Fitting a nanobody to a Zooshikella peptidase domain

How do you cover a greasy surface that has charges scattered around it? That was the problem posed by this site on a peptidase S24/S26A/S26B/S26C domain-containing protein from Zooshikella. Its strands offered phenylalanine, isoleucine and leucine side chains, with arginines and a glutamate close by. Burying hydrophobic groups is generally favorable, but taking a charge out of water is costly unless it finds a partner.

The target sequence was: MMQQATTPRFDHSIATRFPQLKQQFIEERVNLHNYIVKHPEATFIIEVSDDYMSAHHLKTGDLLIVDRSLKPAHGDIVVVSHHNQLLIRQLVVKELSAWLCTGSMTTADLAVKEDGIRILGVVTFSLSSKRG

The starting binder, a 120-residue nanobody, was: EVQLVESGGGLVQPGGSLRLSCAASGFTISSYDMAWFRQAPGKEREFVAESLRDGIPLYGASVVGRFTMSRDDSKNTVYLQMNSLRAEDTAVYYCAALKSSLWSGEYDYWGQGTLVTVSS

Predicted complex (target, then binder):
């Protein structure tokens, strides 16, 4: 493949010092929807509206891809219905118990067996805008 | 006998509106998540909207902001208000009910569908 090189504008010595910053060409388009949405009939998207899960790098404005067909497992980030609210938690499975945690010492963990708790689905991707 | 019966489909112009209904019989929807799906010819079935049993609505990305789902447990019926309709919304729309979870099974009940056609 040939690059268009009619008017280069950068110092070659800079390119040598930072070789990890090189242009690459993608020969095949990536269909992001198909990559992210594996089970479209069981998948929904929600927006993060607080920072309780910041220990897991989820912040307000992030979009979460949630797959309801996946069985929740230890370590999964899950969406939970509790008291008419949607919550985002990490599932922590112990030998005799399971808990829904934020990773923050100031937020109480919720027992999975607590009345009114329903795990709705597993978060498979998060999308975070770097510019806005 | 359990039934979900969709109604309200029809022919509408782009930009128009329709309201779909799904009446349940043989069970009480108050303990079920109720959902709408759609399927266009030659395409996979697509999630449209769901009303969780506690009233929280969930929407597919292609319809959020245009469709509104609601439930009336006293009438054992759910609704889908479809606004700003586009040709891409043309499909058979199905109502479904779920009591447990999708990772342990499938939706428990399905309706027979109602056709929505968006065409000029």
């Amino acid at each position: 493949m040939m690059q268009q090189a009619t008017t280069p504008r950068f110092d070659h010595s800079i390119a040598t010092r930072f070789p990890q910053l090189k242009q690459q060409f993608i020969e095949e388009r990536v269909n992001l929807h198909n990559y992210i949405v594996k089970h479209p009939e069981a998948t929904f998207i929600i927006e993060v509206s607080d920072d309780y899960m910041s220990a897991h790098h989820l912040k307000t404005g992030d979009l979460l891809i949630v797959d309801r067909s996946l069985k929740p497992a230890h370590g999964d980030i899950v969406v939970v219905s509790h008291h008419n609210q949607l919550l985002i938690r990490q599932l922590v499975v112990k030998e005799l118990s399971a808990w829904l945690c934020t990773g923050s010492m100031t937020t109480a963990d919720l027992a999975v067996k607590e009345d009114g708790i329903r795990i709705l689905g597993v978060v498979t991707f998060s999308l975070s805008s770097k510019r806005g | 006998e359990v039934q979900l019966v969709e109604s309200g489909g029809g022919l509408v112009q782009p930009g128009g509106s329709l309201r779909l209904s799904c009446a349940a019989s043989g069970f009480t929807i108050s303990s079920y998540d109720m959902a709408w799906f759609r399927q266009a010819p030659g395409k996979e079935r697509e999630f449209v909207a769901e009303s969780l049993r506690d009233g929280i609505p969930l929407y597919g990305a292609s319809v959020v902001g245009r469709f509104t789902m609601s439930r009336d447990d006293s009438k054992n019926t759910v609704y889908l208000q479809m606004n700003s309709l586009r040709a891409e919304d043309t499909a058979v729309y199905y109502c479904a009910a779920l009591k447990s979870s999708l990772w342990s099974g499938e939706y428990d009940y399905w309706g027979q569908g109602t056709l929505v056609t968006v065409s000029s």

All structures here were modelled, and every effect on binding came from a calculation, with no experiment behind it. Residues are numbered sequentially along each chain, without an antibody numbering scheme.

In the starting model, the binder's CDR2 loop lay against the target's Phe44, Leu86 and Leu120, while CDR3 reached toward Pro72 and Ile119. Two acidic binder residues, Asp33 and Glu50, faced the target's arginines, and the framework met the target's Glu41. Each variant was built on the best design so far and compared with it.

Variant 1. We began with Glu50 to Arg, in the binder's CDR2, where the glutamate formed a salt bridge with the target's Arg68. The substitution was predicted to be strongly deleterious, and it was dropped. The model no longer placed the binder with any confidence, so there were no new contacts to read. The likely reason was electrostatic: reversing the charge removed an ion pair and brought a long, positive side chain toward another arginine.

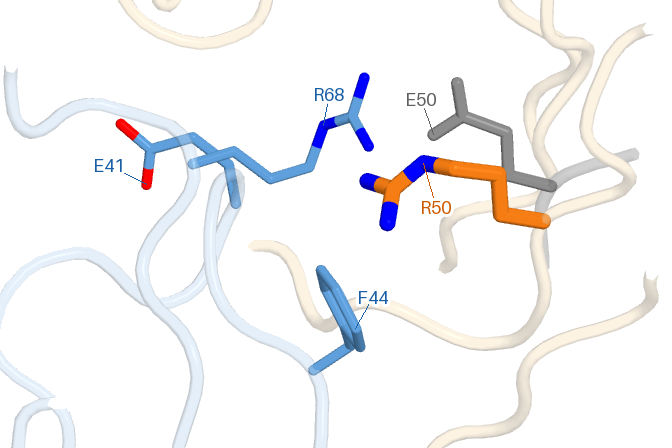
Glu50 to Arg near the target's Glu41, Phe44 and Arg68, with the old side chain in gray, the new one in orange and target residues in blue. Here and below, any dashes link polar atoms that lie close in one sampled model; the text follows the consensus of the predictions, so the two can differ.

Variant 2. Four CDR2 substitutions came together: Glu50 to Ile, Leu52 to Gly, Arg53 to Tyr and Leu58 to Ile. On the target, Glu50 had paired with Arg68, Leu52 had touched Leu120, Arg53 had sat near the like charge of Arg118, and Leu58 had rested on Phe44. This set was predicted to impair binding severely, and we kept the starting design. No reliable complex emerged. Any relief from removing the repulsion was probably outweighed by losing a salt bridge and a hydrophobic contact, though no single substitution could be blamed.

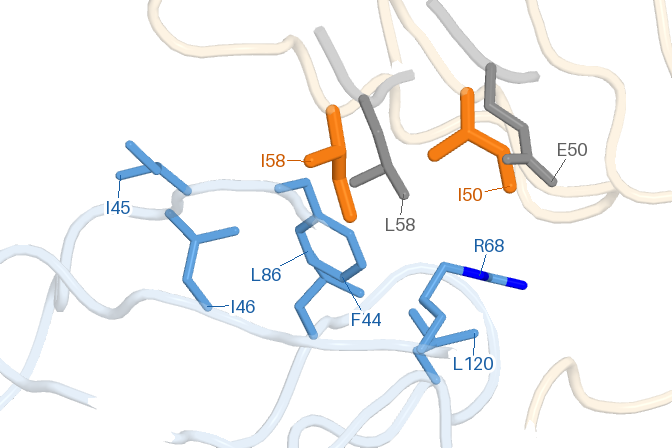
Leu58 to Ile and Glu50 to Ile, with the target's Phe44, Arg68, Leu86 and Leu120.

Variant 3. Next came Asp54 to Tyr and Leu58 to Tyr in CDR2, with Leu102 to Tyr in CDR3. Asp54 had hydrogen-bonded to the target's Ser81 and touched Asn84, Leu58 had met Phe44, and Leu102 had lain against Ala42 and Arg68. The combination was predicted to be highly deleterious and was set aside. The binder's position became uncertain. Three large rings at places already in contact may have crowded the interface, but their separate effects were unknown.

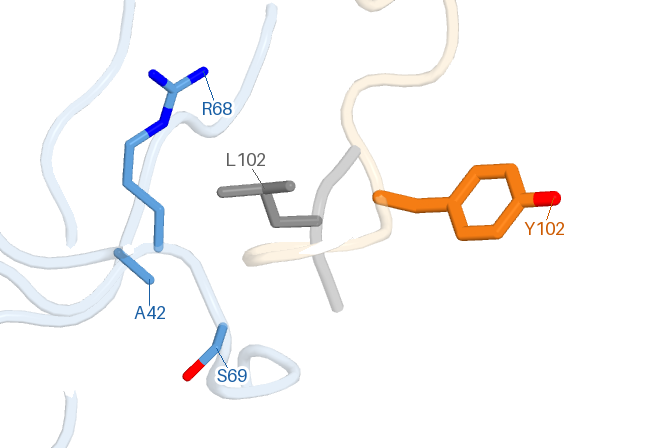
Leu102 to Tyr, laid onto the earlier design's pose, beside the target's Ala42, Arg68 and Ser69.

Variant 4. The single substitution Leu52 to Trp enlarged the CDR2 side chain that touched the target's Leu120. It was predicted to impair binding greatly, so leucine stayed. There was no dependable binding mode to inspect. Both residues are hydrophobic, which pointed to shape as the difficulty: a broad, rigid indole may not have fitted the space that suited a branched leucine.

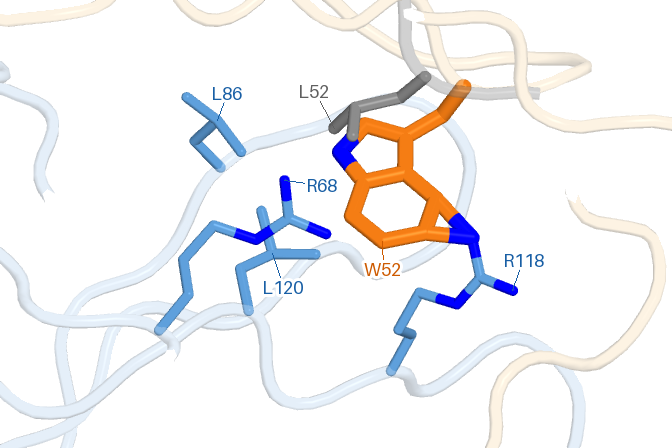
Leu52 to Trp among the target's Arg68, Leu86, Arg118 and Leu120.

Variant 5. Pro57 to Ile changed a CDR2 residue that made no lasting contact with the target. The substitution was predicted to be beneficial, and this became the best design so far. The isoleucine made no lasting contact either, so the contacts did not explain the gain. One possibility was an effect on the backbone, since replacing proline frees an amide and might help position the binder's neighboring Ile56 and Leu58, both of which did touch the target.

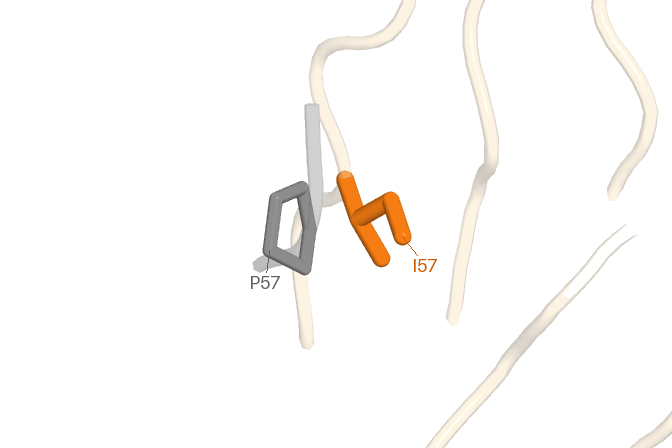
Pro57 to Ile, with no target residue close enough to be drawn.

Variant 6. With Ile57 in place, we turned to Trp103 to Tyr in CDR3. The tryptophan had rested on the target's Lys71, Pro72 and Ile119. This substitution was predicted to be neutral and was not carried forward. Tyrosine kept the contacts with Lys71 and Pro72 while losing the one with Ile119. A smaller aromatic ring apparently did much the same job, perhaps because it still offered the proline a flat face.

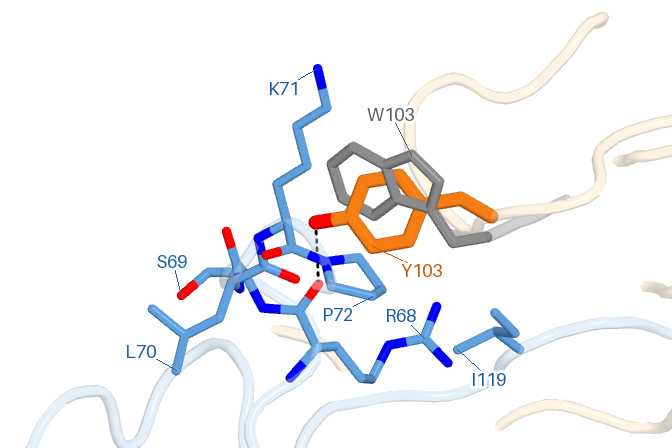
Trp103 to Tyr beside the target's Lys71, Pro72 and Ile119.

Variant 7. Here Trp103 to Tyr was joined by Ser101 to Thr and Gly105 to Phe, all in CDR3. Trp103 had the contacts just described, Ser101 only grazed the target's Arg118, and Gly105 had no consistent partner. Together they were predicted to impair binding, and the set was dropped. Thr101 now touched Arg118 and hydrogen-bonded to the target's Ile117 backbone. Tyr103 met Pro72, Val112 and Ile119, and Phe105 also touched Pro72. Meanwhile, the binder's framework Ala61 lost the target's Ile45. The new contacts may have come at the price of a poorer fit elsewhere.

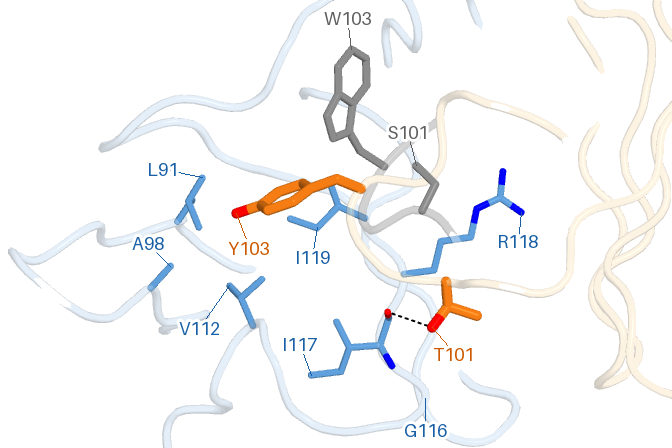
Trp103 to Tyr and Ser101 to Thr, with the target's Val112, Ile117, Arg118 and Ile119.

Variant 8. Gly105 to Phe was then made alone, at a position that had no regular contact with the target. It was predicted to be deleterious, and the glycine was retained. The new ring did reach the target's Ala42 and Arg68, so the added contacts did not account for the loss. Glycine permits backbone shapes that other residues resist, and in this version of CDR3 giving that up may have cost more than the ring gained.

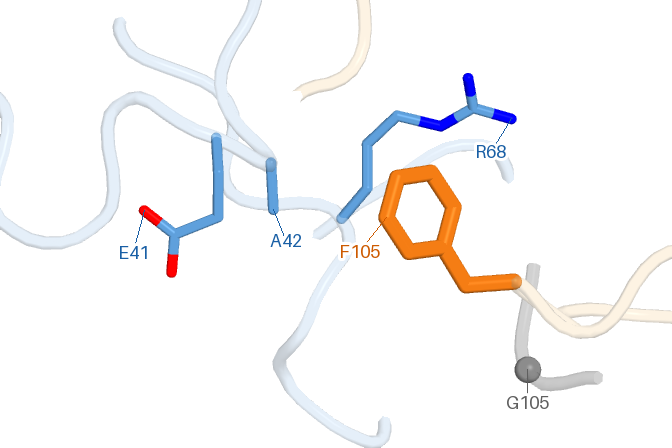
Gly105 to Phe near the target's Glu41, Ala42 and Arg68.

Variant 9. Glu50 to Asp kept the negative charge but shortened the side chain by one carbon. In the best design so far, this glutamate paired with both Arg68 and Arg118 of the target. The shorter acid was predicted to impair binding and was not kept. It reached only Arg68. Elsewhere, the binder's Arg53 came near the like charge of Arg118, Asp54 gained a hydrogen bond to Ser81, and Leu102 lost the target's Val112. Together with the arginine substitution, this suggested that position 50 needed both negative charge and reach.

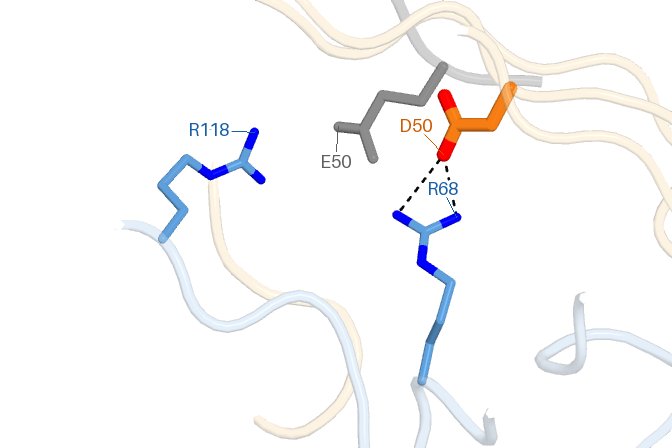
Glu50 to Asp, facing the target's Arg68 and Arg118.

Variant 10. This variant combined Leu52 to Phe, Leu58 to Glu and Leu102 to Ile. On the target, Leu52 had touched Leu120, Leu58 had covered Phe44 and Leu120, and Leu102 had met Val112 while forming a backbone hydrogen bond with Ile119. The trio was predicted to be severely deleterious, and none of it was retained. The model could not settle on a complex. A carboxylate against hydrophobic side chains was one plausible cause and a ring at position 52 another, but they could not be separated.

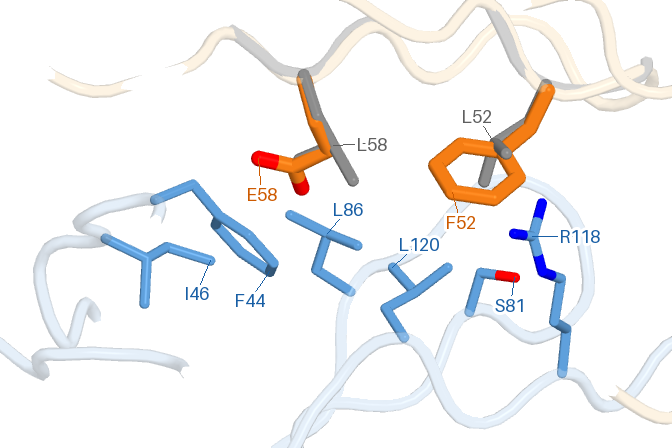
Leu58 to Glu and Leu52 to Phe, laid onto the earlier design's pose, with the target's Phe44, Leu86 and Leu120.

Variant 11. Leu52 to Tyr placed a phenol where the binder's leucine had touched the target's Leu120. Binding was predicted to be greatly impaired, and leucine again stayed. No trustworthy arrangement of the two proteins was found. With tyrosine and tryptophan each tested alone, the simplest inference was that this spot had little room for an aromatic ring.

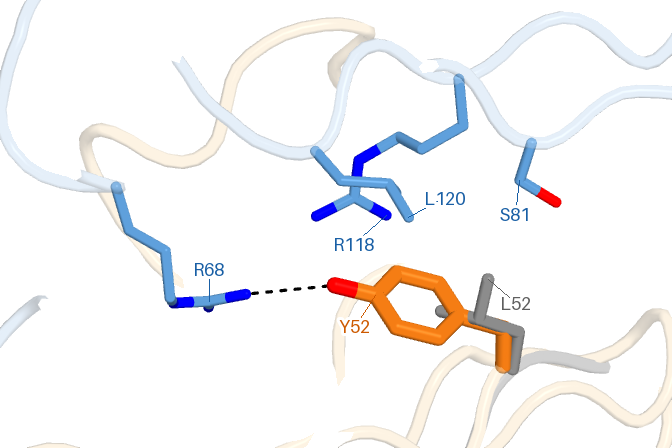
Leu52 to Tyr near the target's Arg68, Ser81, Arg118 and Leu120.

Variant 12. We returned to CDR3 with Leu98 to Asn, Trp103 to Tyr and Gly105 to Phe. Leu98 had lain against the target's Arg118, Trp103 against Lys71, Pro72 and Ile119, and Gly105 had no steady partner. The combination was predicted to improve binding, and all three substitutions entered the best design so far. The binder shifted on the target. Asn98 made no lasting contact, Tyr103 touched Pro72 and Ile119, and Phe105 met Ala42 and Ser69.

The framework's contacts changed too. The binder's Arg45 gained a salt bridge with the target's Glu41, Phe37 came against that same residue, and Glu46 moved from Glu41 to Pro40. The binder's Glu44 no longer sat near the like charge of Glu41, although Phe47 lost a backbone hydrogen bond to it. Trading repulsion for attraction was a plausible source of the gain. Notice that Tyr103 alone had been predicted to be neutral and Phe105 alone deleterious. Asn98 was never tested alone, so the credit belonged to the set.

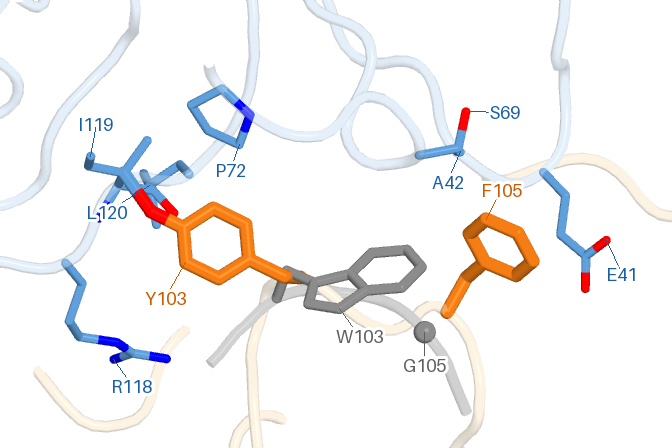
Trp103 to Tyr and Gly105 to Phe, with the old binder laid onto the new pose, near the target's Ala42, Ser69, Pro72 and Ile119.

Variant 13. On that background came Asp33 to Phe in CDR1, Leu52 to Phe and Tyr103 to Gln. Asp33 had formed a salt bridge with the target's Arg118, Leu52 had touched Leu120, and Tyr103 had rested on Pro72 and Ile119. These substitutions were predicted to be strongly deleterious and were discarded. The model lost confidence in where the binder sat. Removing an ion pair, putting a ring at position 52 and taking one from position 103 could each have contributed.

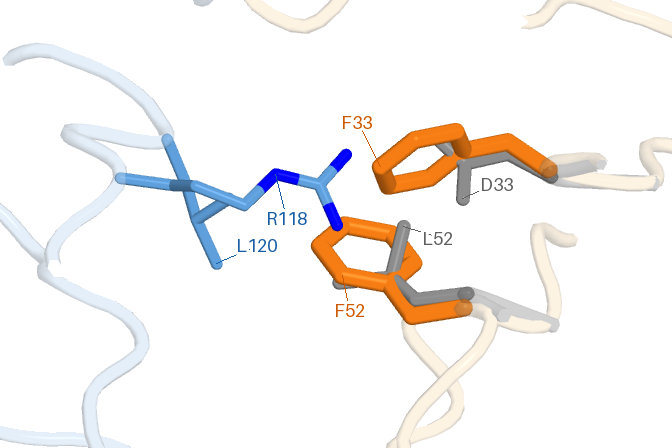
Leu52 to Phe and Asp33 to Phe, laid onto the earlier design's pose, beside the target's Arg118 and Leu120.

Variant 14. Ile29 to Leu in CDR1 was combined with Ser101 to Thr, Ser104 to Thr and Glu106 to Ser in CDR3. None of the four old residues held a consistent contact with the target. The set was predicted to be beneficial and became the best design so far. Thr104 now lay against the target's Arg118 and Leu120 and hydrogen-bonded to the backbone of Ile119. Thr101 brushed Arg118, while Leu29 and Ser106 made no lasting contacts. The backbone of the binder's Tyr103 also gained a hydrogen bond to Arg118, and Glu44 met the target's Pro40. Threonine offers both a hydroxyl and a methyl group, which may have suited this partly polar, partly greasy strand, but its contribution was not isolated.

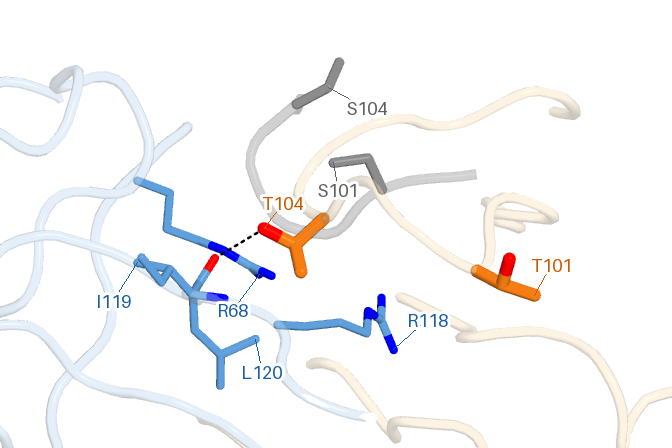
Ser104 to Thr and Ser101 to Thr, with the old binder laid onto the new pose, near the target's Arg118, Ile119 and Leu120.

Variant 15. Asn98 to His altered a CDR3 residue that by now just skimmed the target's Arg118. It was predicted to be neutral, so asparagine remained. The histidine found no steady partner. Tyr103 gained hydrogen bonds to the backbone of the target's Arg68 and Leu70, and Asp54 gained one to Ser81. In exchange, Tyr103 lost its bond to Arg118, and Thr104 lost its contact with Arg118 and its bond to Ile119. These changes may have roughly cancelled, a reason not to treat any one of those hydrogen bonds as essential.

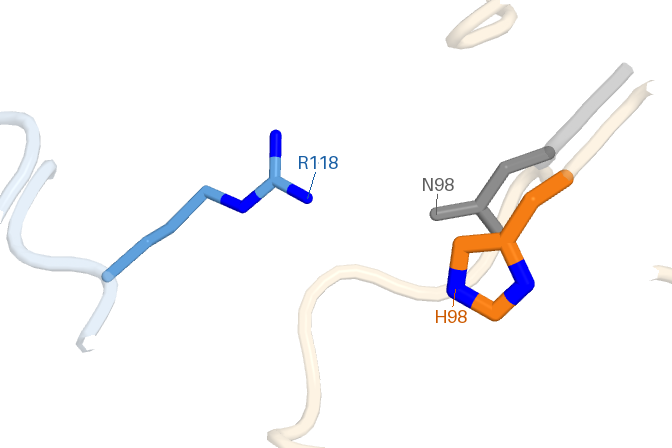
Asn98 to His beside the target's Arg118.

The overall best design was variant 14, which had a confidently modelled interface and was predicted to bind far better than the starting nanobody. It carried Leu29, Ile57, Asn98, Thr101, Tyr103, Thr104, Phe105 and Ser106.

Its sequence was: EVQLVESGGGLVQPGGSLRLSCAASGFTLSSYDMAWFRQAPGKEREFVAESLRDGIILYGASVVGRFTMSRDDSKNTVYLQMNSLRAEDTAVYYCAANKSTLYTFSYDYWGQGTLVTVSS

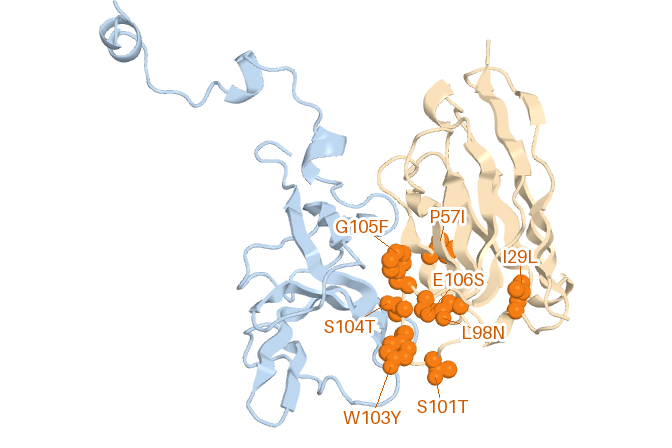
The whole final complex, with the target in pale blue, the binder in pale orange and the side chains that differ from the start as orange spheres.

So what did this target want from a binder? The predictions favored acids facing its arginines, with the binder's Glu50 paired to Arg68 and Asp33 to Arg118. At position 50, even shortening the acid was unfavorable. They also favored keeping the aliphatic side chains of CDR2: Leu52 on the target's Leu120, Leu58 across Phe44, Leu86 and Leu120, and Ile56 by Leu86. Beside them, isoleucine was preferred to proline at position 57, and the binder's Tyr59 made a backbone hydrogen bond with the target's Ile45.

Around that core, the favored design set its framework against the target's Pro40 and Glu41, with Arg45 supplying the opposite charge. In CDR3, position 103 accepted either tryptophan or tyrosine, the small polar Thr104 lay along the target's Arg118 to Leu120, and Phe105 rested on Glu41, Ala42 and Arg68. That phenylalanine was favored only in combination, so these CDR3 residues are best considered together.

The predictions argued most clearly against a positive charge at position 50 and an aromatic ring at position 52. Replacing Leu58 or Asp33 also looked risky, although each was changed only alongside other residues.